Shaping a minibinder for a bacterial Mut7-C RNase domain-containing protein

How can a small helical protein hold a surface where greasy side chains and exposed backbone lie among charges of both signs? This is the problem posed by a site of loops, strands and helices on a bacterial Mut7-C RNase domain-containing protein. None of these binders has been made or assayed, so every structure and binding effect is a prediction.

Target sequence: MTQDASCSLETPIPPRFLADRMVGRLARWLRIVGYDTAYLPQLSPQGLLREGRRQGRVLLTRDTRLLREKDAPPLLFIRDDHFREQLKQVIHECHLTPMTSLFSRCSECNQVLAAVEKETLQGQVPEYVWRTQETFHRCPECHRLYWGATHKDHVLAELRRIGIEG

Starting binder, 72 residues: MYFRLYLKAMRALSNASGKARLKVYKEYEKQRKRGDLKKFIKAMKKVVIKEAGKKAWKKLAKKIKKYLKKQQ

Predicted complex (target, then binder):
């Protein structure tokens, strides 16, 4: 048994997150850079705390009152309104290395993406994409396809804007 | 380093009150900004001993020491 979740003092690496409804865009971007981030805006505050503790997630919130609750999970208070500063805060404070995990998760479903053989996708993507792209990934939950150097360049540009260098 | 110590402390305080856990979080925020790791560990010690006992602190302190050694 390499790890025991009960009385263990070992810190999960990387941390898994749970974002409250106030930071939904942050959750999406954390998924884009490859970090397991649950976003369950339908849950009540009490349900959110229970789920965060049950799943062993760090709660990302702008509401420190949630920490006062008896069953609260560990939390990180998110200081800024803008998602770029929020993402920068989480990457810096949690010592994340997004360049090693970038593009590994579905931004909508939080599932790990699965590689898909290009040959199986003929007719399922625009012809120019089929002819110009070599690597494809698919979410096993929502079946969304991912490709495109342009989207990856945009994400890399945003990371550089907040000081995250490759 | 500060965040990972904070998480270790929170696991040691898993059955502690929300007030105790909030106190550790506030100290994490304060000392992370100041860069005073020694003060953060001292504050953690106080809360962990009070809420979980000296044995729990000894276990946590051992893990902190090993973690910090690996960071050198």
């Amino acid at each position: 048994m390499t790890q025991d979740a009960s009385c263990s003092l070992e810190t999960p690496i990387p941390p898994r997150f749970l974002a409250d409804r106030m930071v939904g865009r942050l959750a999406r971007w954390l998924r884009i850079v490859g970090y397991d981030t649950a976003y369950l805006p339908q849950l009540s505050p009490q349900g959110l705390l229970r789920e965060g503790r049950r799943q062993g997630r760090v709660l990302l919130t702008r509401d420190t009152r949630l920490l006062r609750e008896k069953d609260a999970p560990p939390l990180l208070f998110i200081r800024d309104d803008h998602f770029r500063e929020q993402l920068k805060q989480v990457i810096h404070e949690c010592h994340l290395t997004p360049m090693t995990s970038l593009f590994s998760r579905c931004s909508e479903c939080n599932q790990v993406l699965a590689a898909v053989e290009k040959e199986t996708l003929q007719g399922q993507v625009p012809e120019y994409v089929w002819r110009t792209q070599e690597t494809f990934h698919r979410c096993p939950e929502c079946h969304r396809l991912y490709w495109g150097a342009t989207h990856k360049d945009h994400v890399l540009a945003e990371l550089r804007r907040i000081g995250i260098e490759g | 380093m500060y965040f990972r110590l904070y998480l270790k402390a929170m696991r040691a305080l898993s059955n502690a009150s929300g007030k105790a856990r909030l106190k550790v979080y506030k100290e994490y925020e304060k000392q992370r900004k100041r860069g005073d790791l020694k003060k953060f560990i001292k504050a953690m010690k106080k809360v962990v001993i009070k809420e979980a006992g000296k044995k729990a602190w000894k276990k946590l302190a051992k893990k902190i020491k090993k973690y910090l050694k690996k960071q050198q």

Each variant makes its substitutions in the binder and is compared with the running best, which is at first the starting design.

Q: Binder Tyr2 grazes target His95, while binder Arg32 forms a salt bridge with target Glu93, close to target Arg79. What follows from p.Tyr2Leu with p.Arg32Lys?

A: Predicted affinity decreases, and the running best stands. No reliable pose emerges. Lysine may reproduce the salt bridge poorly, but either substitution could be responsible.

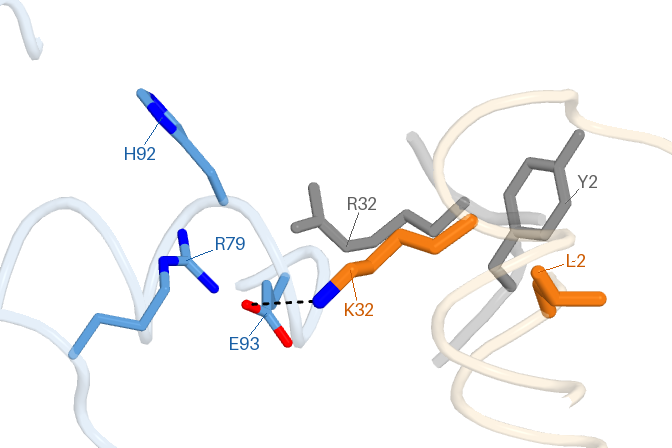
Substitutions p.Arg32Lys and p.Tyr2Leu with target Arg79, His92 and Glu93; close-ups show old side chains in gray, new ones in orange and target residues in blue. These views use one predicted model apiece and draw its polar contacts as dashes; the text counts only contacts that most of the models share.

Q: Binder Ser14, in a loop, hydrogen-bonds through its backbone to target Arg53, and binder Lys63 in helix 4 has no steady partner. How does p.Ser14Tyr with p.Lys63Leu fare?

A: The variant is superior by the score and becomes the running best. Tyr14 keeps the backbone bond and also lies against target Arg53, while Leu63 meets target Leu9. Both plausibly bury more surface, though their shares cannot be separated. Elsewhere, binder Arg11 gains contact with target Thr11, binder Arg21 trades a bond to the target backbone at Glu69 for one at Ala72, and binder Lys33 no longer sits near target Arg79.

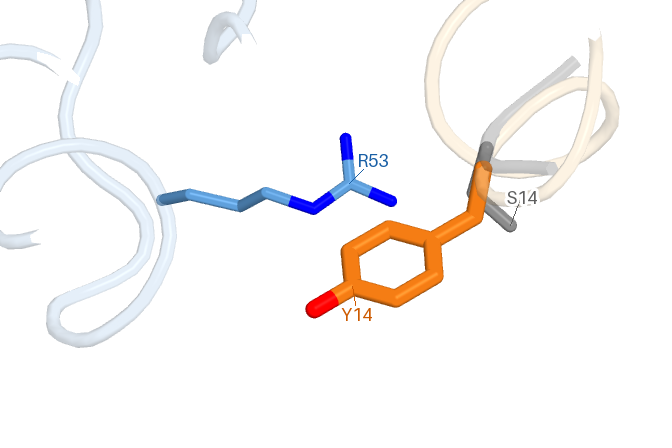
Substitution p.Ser14Tyr beside target Arg53.

Q: In binder helix 1, Tyr2 and Ala12 only brush target His95 and Leu9, respectively. What do p.Tyr2Thr and p.Ala12Phe do together?

A: Predicted affinity decreases, so neither is kept. Thr2 still brushes target His95, and Phe12 finds no lasting partner. Binder Arg4 gains a backbone partner in target Cys94, but binder Leu7 and Arg11 lose target Thr11, and binder Glu29 approaches the like charge of target Glu93. These indirect changes may explain the loss.

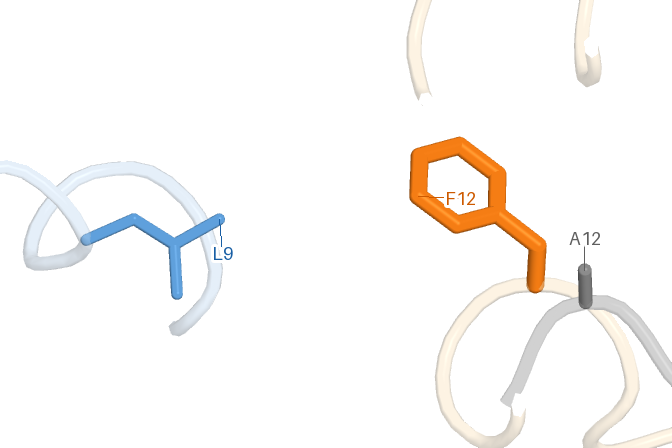
Substitution p.Ala12Phe with target Leu9.

Q: Binder Arg11 rests on target Leu9 and Thr11. Binder Arg21 bonds to the backbone of target Ala72, near positively charged target Arg53. What comes of p.Arg11Lys with p.Arg21Gln?

A: The pair is inferior by the score and is dropped. Lys11 makes no steady contact, and Gln21 only skims target Arg53 and Ala72. Shorter reach at either position may cost more than removing a like charge gains.

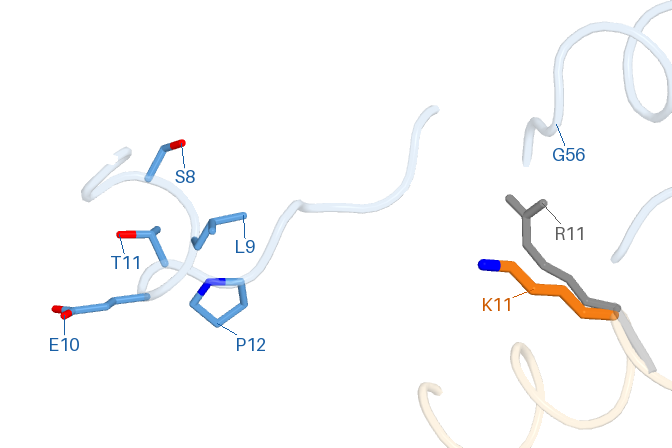
Substitution p.Arg11Lys with target Ser8 through Pro12 and Gly56.

Q: The binder's own Lys70, in helix 4, has no steady target contact. What is the effect of p.Lys70Ala?

A: Predicted affinity is about unchanged, and the running best stays. Alanine finds no partner either, suggesting that this position matters little to the interface.

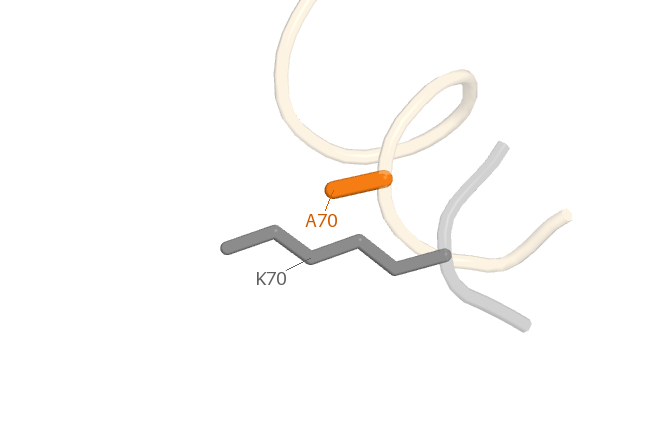
Substitution p.Lys70Ala, with no target residue close enough to draw.

Q: Binder Leu7 nestles against target Thr11, Pro15, Val58 and Pro74, and binder Ala12 grazes target Leu9. Binder Tyr25 lies on target Leu67, Leu75 and Phe77, bonding to the backbone of the last. How do p.Leu7Lys, p.Ala12Pro and p.Tyr25Phe fare together?

A: Predicted affinity decreases sharply, and the variant, which has no dependable pose, is discarded. Each change is a suspect: lysine brings charge to a largely nonpolar patch, proline can disrupt a helix, and phenylalanine lacks the hydroxyl for hydrogen bonding.

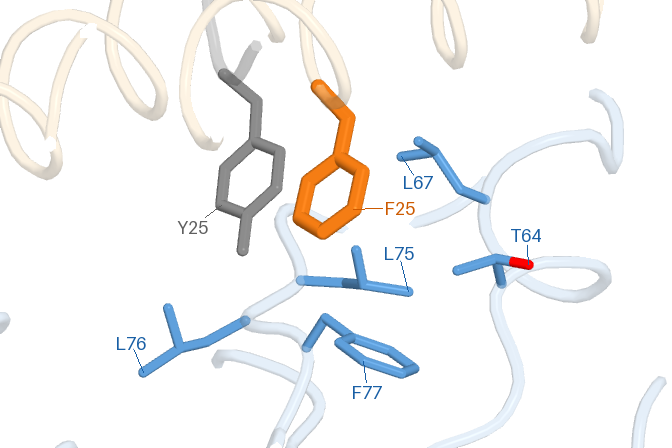
Substitution p.Tyr25Phe with target Leu67, Leu75, Leu76 and Phe77.

Q: Binder Tyr6 leans on target Pro74 and Leu75 and bonds to the latter's backbone, while binder Arg32 pairs with target Glu93. What happens with p.Tyr6Lys and p.Arg32Val?

A: The variant is far inferior by the score and is set aside. It cannot be placed reliably on the target. Losing the ring, its hydrogen bond or the salt bridge could each contribute.

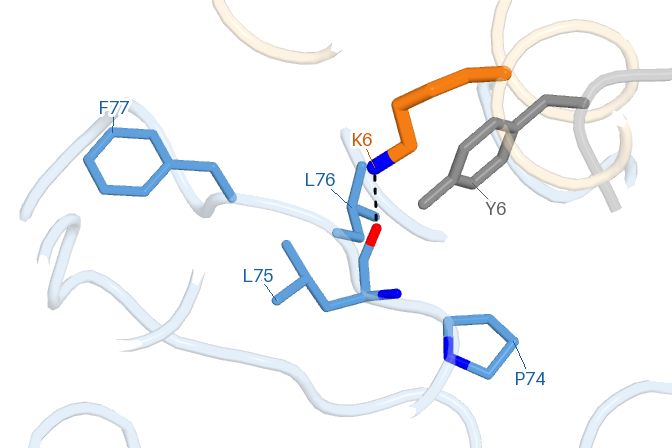
Substitution p.Tyr6Lys with target Pro74 through Phe77.

Q: In binder helix 2, Gly18 skims target Leu67 through Lys70, Leu22 contacts target Leu67, and Tyr28 hydrogen-bonds to target Glu93. What results from p.Gly18Lys, p.Leu22Val and p.Tyr28Phe?

A: Predicted affinity decreases greatly, and none is retained. With no trustworthy pose, the reasons are conjecture: lysine may crowd the target loop, valine has less reach than leucine, and phenylalanine cannot make the hydroxyl's bond.

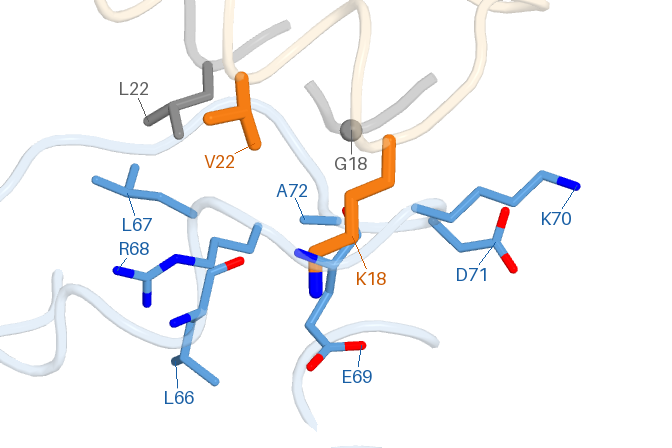
Substitutions p.Gly18Lys and p.Leu22Val, overlaid on the earlier pose, with target Leu66 through Ala72.

Q: Binder Ala12 has only glancing contact with target Leu9. What does p.Ala12Glu do alone?

A: It is inferior by the score and is not kept. Glu12 has no steady partner, the pose shifts, and binder Arg4, Leu7 and Arg11 lose their packing against target Ile13, Thr11 and Leu9, respectively. A small, helix-friendly residue may help seat helix 1, which would also fit the phenylalanine and proline variants.

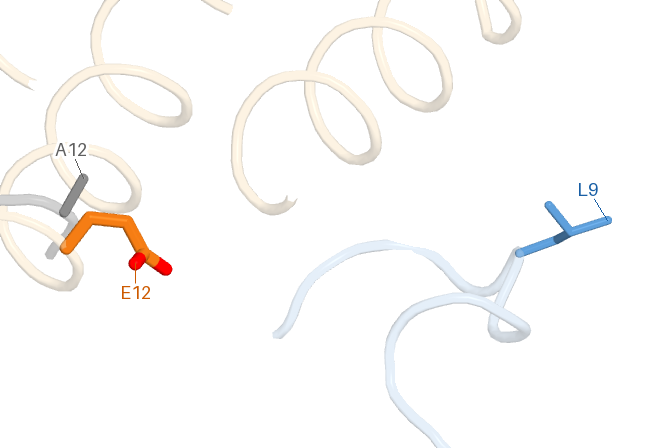
Substitution p.Ala12Glu with target Leu9.

Q: Binder Met1 makes a backbone hydrogen bond to target His95, and binder Tyr14 bonds to and rests on target Arg53. What follows from p.Met1Arg with p.Tyr14Glu?

A: Predicted affinity decreases steeply, leaving the running best in place. No credible pose is found, although glutamate might be expected to attract arginine. The ring's packing may be worth more than an opposite charge, but the new Arg1 could equally be the cause.

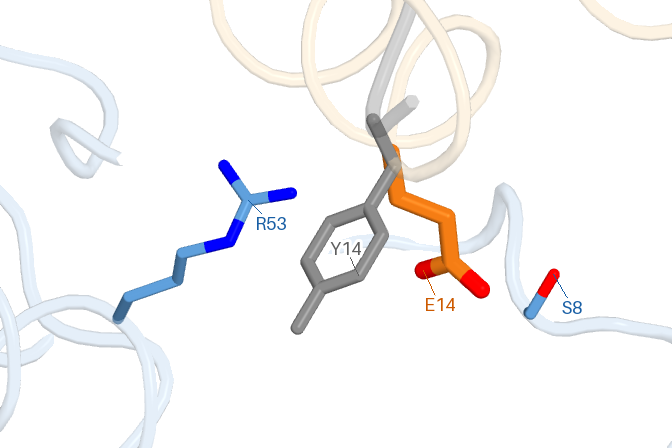
Substitution p.Tyr14Glu, overlaid on the earlier pose, with target Ser8 and Arg53.

Q: Binder Tyr6 holds target Pro74 and Leu75, binder Leu7 meets target Thr11, Pro15, Val58 and Pro74, and binder Arg11 covers target Leu9 and Thr11. How do p.Tyr6Glu, p.Leu7Tyr and p.Arg11Leu perform?

A: By the score the trio is far inferior, and it is dropped. Its placement is uncertain. Charge against nonpolar surface, extra bulk and shorter reach could all disturb this face of helix 1.

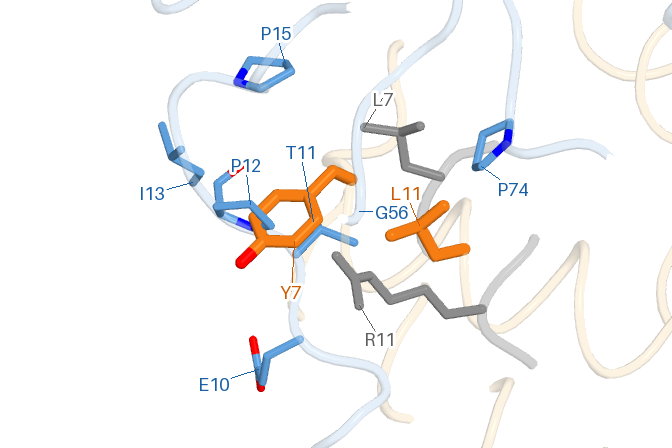
Substitutions p.Leu7Tyr and p.Arg11Leu, overlaid on the earlier pose, with target Glu10 through Ile13, Pro15 and Pro74.

Q: Binder Asn15, in a loop, lightly touches target Arg53. What does p.Asn15Asp bring?

A: The variant is about level by the score and is not adopted. Asp15 also just grazes the arginine, probably too loosely for its charge to help.

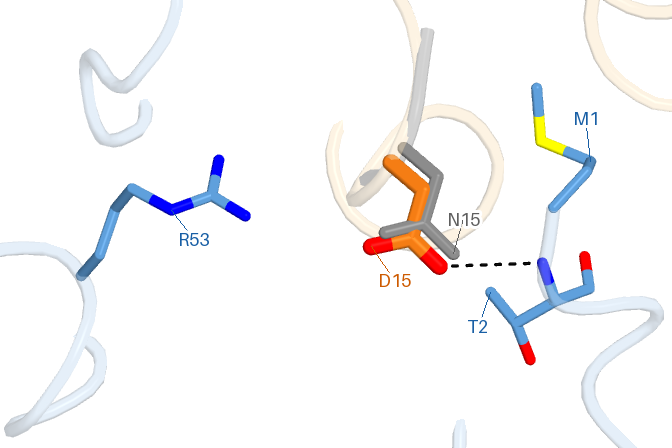
Substitution p.Asn15Asp with target Met1, Thr2 and Arg53.

Q: In the running best, binder Arg4 hydrogen-bonds to target Thr11 and to the target backbone at Thr11 and Pro12, while lying against target Thr11 and Ile13. What is the effect of p.Arg4Lys?

A: Predicted affinity decreases, so arginine stays. Lys4 merely brushes target Cys94 and His95, and binder Arg11 loses target Thr11. Since charge is conserved, arginine's reach and broad, hydrogen-bonding guanidinium group probably make the difference.

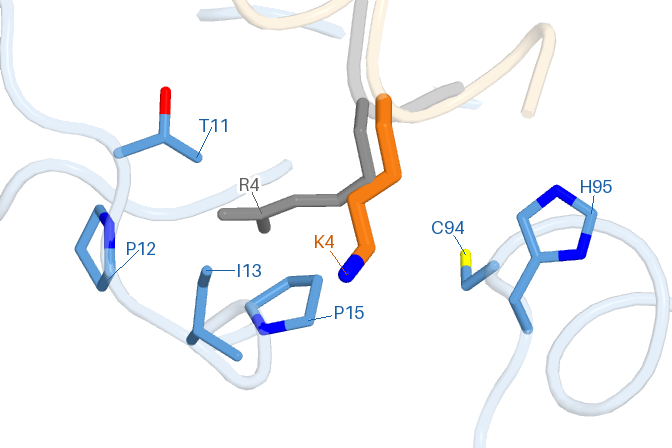
Substitution p.Arg4Lys with target Thr11, Pro12, Ile13, Cys94 and His95.

Q: Binder Gly18 skims target Leu67 through Lys70, binder Arg21 bonds to the backbone of target Ala72, and binder Arg32 pairs with target Glu93. What comes of p.Gly18Val, p.Arg21Tyr and p.Arg32Phe?

A: The variant is far inferior by the score and is discarded. No convincing pose forms. Crowding at position 18, or trading polar contacts for rings, may be responsible.

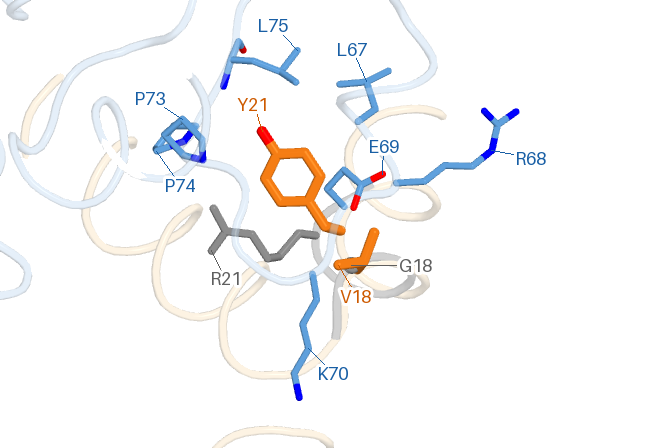
Substitutions p.Arg21Tyr and p.Gly18Val, overlaid on the earlier pose, with target Leu67 through Lys70 and Pro73 through Leu75.

Q: Binder Arg21 reaches the backbone of target Ala72 while sitting near target Arg53. How does p.Arg21Lys fare?

A: Predicted affinity increases, giving a new running best. Lys21 bonds to the target backbone at both Lys70 and Ala72, although the like charge remains nearby and binder Tyr25 loses contact with target Leu67. A compact ammonium group may suit this loop's carbonyls better than guanidinium does, and it offers a charge that the glutamine and tyrosine variants lack.

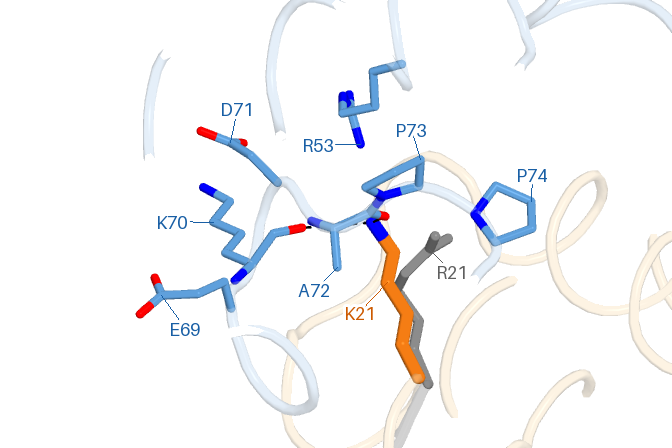
Substitution p.Arg21Lys with target Arg53 and Glu69 through Pro74.

Q: Binder Phe3, in helix 1, sits against target Val58, Leu76, Glu93 and Cys94. What does p.Phe3Arg do?

A: Predicted affinity decreases sharply, and phenylalanine is retained. This single change leaves no reliable pose. The likely cost is putting a charge into a mostly nonpolar patch, for which the nearby glutamate apparently cannot compensate.

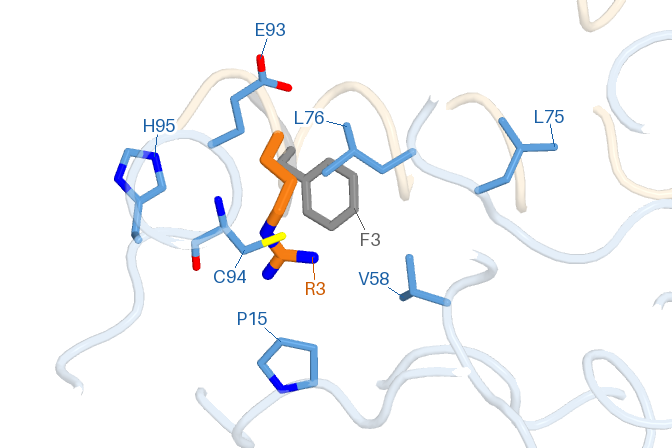
Substitution p.Phe3Arg with target Val58, Leu76, Glu93 and Cys94.

Q: Binder Lys8 grazes target Leu9 and Thr11, binder Glu29 grazes target Arg79, and binder Lys70 has no steady partner. What results from p.Lys8Ile, p.Glu29Gln and p.Lys70Ala?

A: The variant is superior by the score, and all three enter the running best. Gln29 hydrogen-bonds to target Glu93, Ile8 remains marginal, and Ala70 stays unengaged. Binder Tyr14 adds a hydrogen bond to target Arg53, and binder Leu60 and Leu63 gain target Leu9 and Glu10, respectively, while binder Phe3 loses target Leu76. Replacing an acid with a hydrogen-bond donor near a glutamate is a plausible benefit. Still, only p.Lys70Ala has been tried alone, with little effect, so the credit remains unassigned.

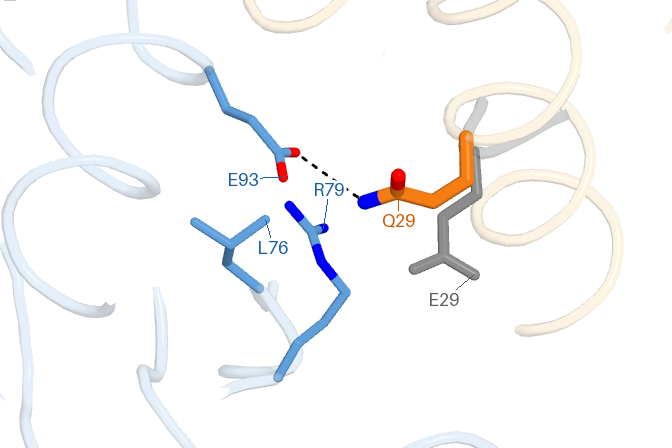
Substitution p.Glu29Gln with target Leu76, Arg79 and Glu93.

Q: Binder Phe3 contacts target Val58, Glu93 and Cys94, binder Ser17 brushes target Lys70, and binder Leu63 lies on target Leu9 and Glu10. What happens with p.Phe3Met, p.Ser17Asp and p.Leu63Ile?

A: Predicted affinity decreases greatly, and the running best stands. Met3 touches target Leu76 and Cys94, Asp17 has no steady partner, and Ile63 keeps leucine's contacts. Binder Met1, Arg11 and Tyr14 lose hydrogen bonds to target His95, Glu10 and Arg53, respectively. However, binder Tyr6 and Tyr25 gain packing, and binder Tyr67 bonds to target Glu10. Losing the ring may matter, but these mixed changes do not explain so large a fall.

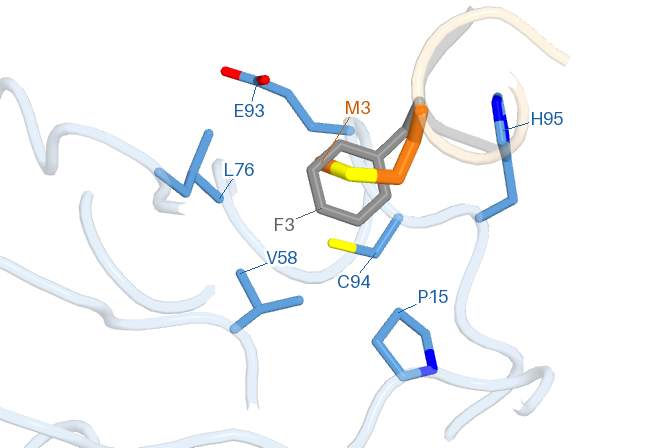
Substitution p.Phe3Met with target Val58, Leu76, Glu93 and Cys94.

The overall best design carries p.Lys8Ile, p.Ser14Tyr, p.Arg21Lys, p.Glu29Gln, p.Lys63Leu and p.Lys70Ala. It is far superior to the start by the score, and its interface is predicted with confidence.

Final sequence: MYFRLYLIAMRALYNASGKAKLKVYKEYQKQRKRGDLKKFIKAMKKVVIKEAGKKAWKKLAKLIKKYLKAQQ

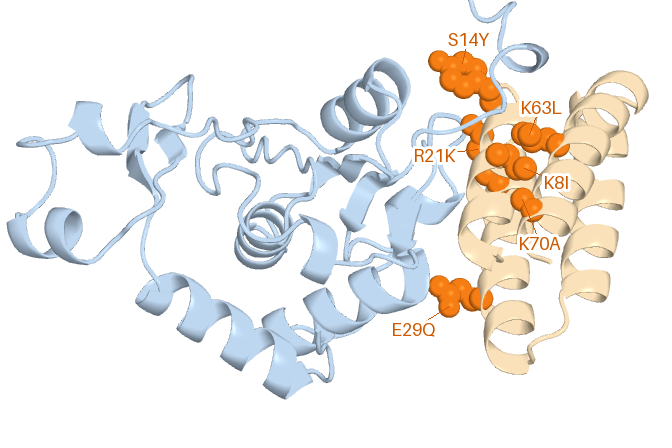
The whole final complex, with the target pale blue, the binder pale orange and side chains that differ from the start as orange spheres.

For this target, the predictions favor a nonpolar face on binder helix 1: Phe3 against target Val58 and Cys94, and Tyr6, Leu7 and Met10 around target Pro74. Single substitutions support phenylalanine over arginine at binder position 3, arginine over lysine at 4, alanine over glutamate at 12, and lysine over arginine at 21, where the partner is loop backbone.

With less direct evidence, they favor binder Arg11 along the target's Ser8 to Thr11 loop, Tyr14 on target Arg53, and Leu60 and Leu63 on target Leu9. Binder Leu22 and Tyr25 supply further packing, binder Tyr6 and Tyr25 bond to the backbone of a target strand, and binder Tyr28, Gln29 and Arg32 surround target Glu93 with hydrogen-bond donors.

The predictions argue against putting charge on the nonpolar face or treating lysine and arginine as interchangeable. Enlarging binder Gly18 and stripping the interface tyrosines of their hydroxyls also look risky, though these appear only alongside other substitutions. Binder positions 15 and 70 are predicted to tolerate the changes tried there.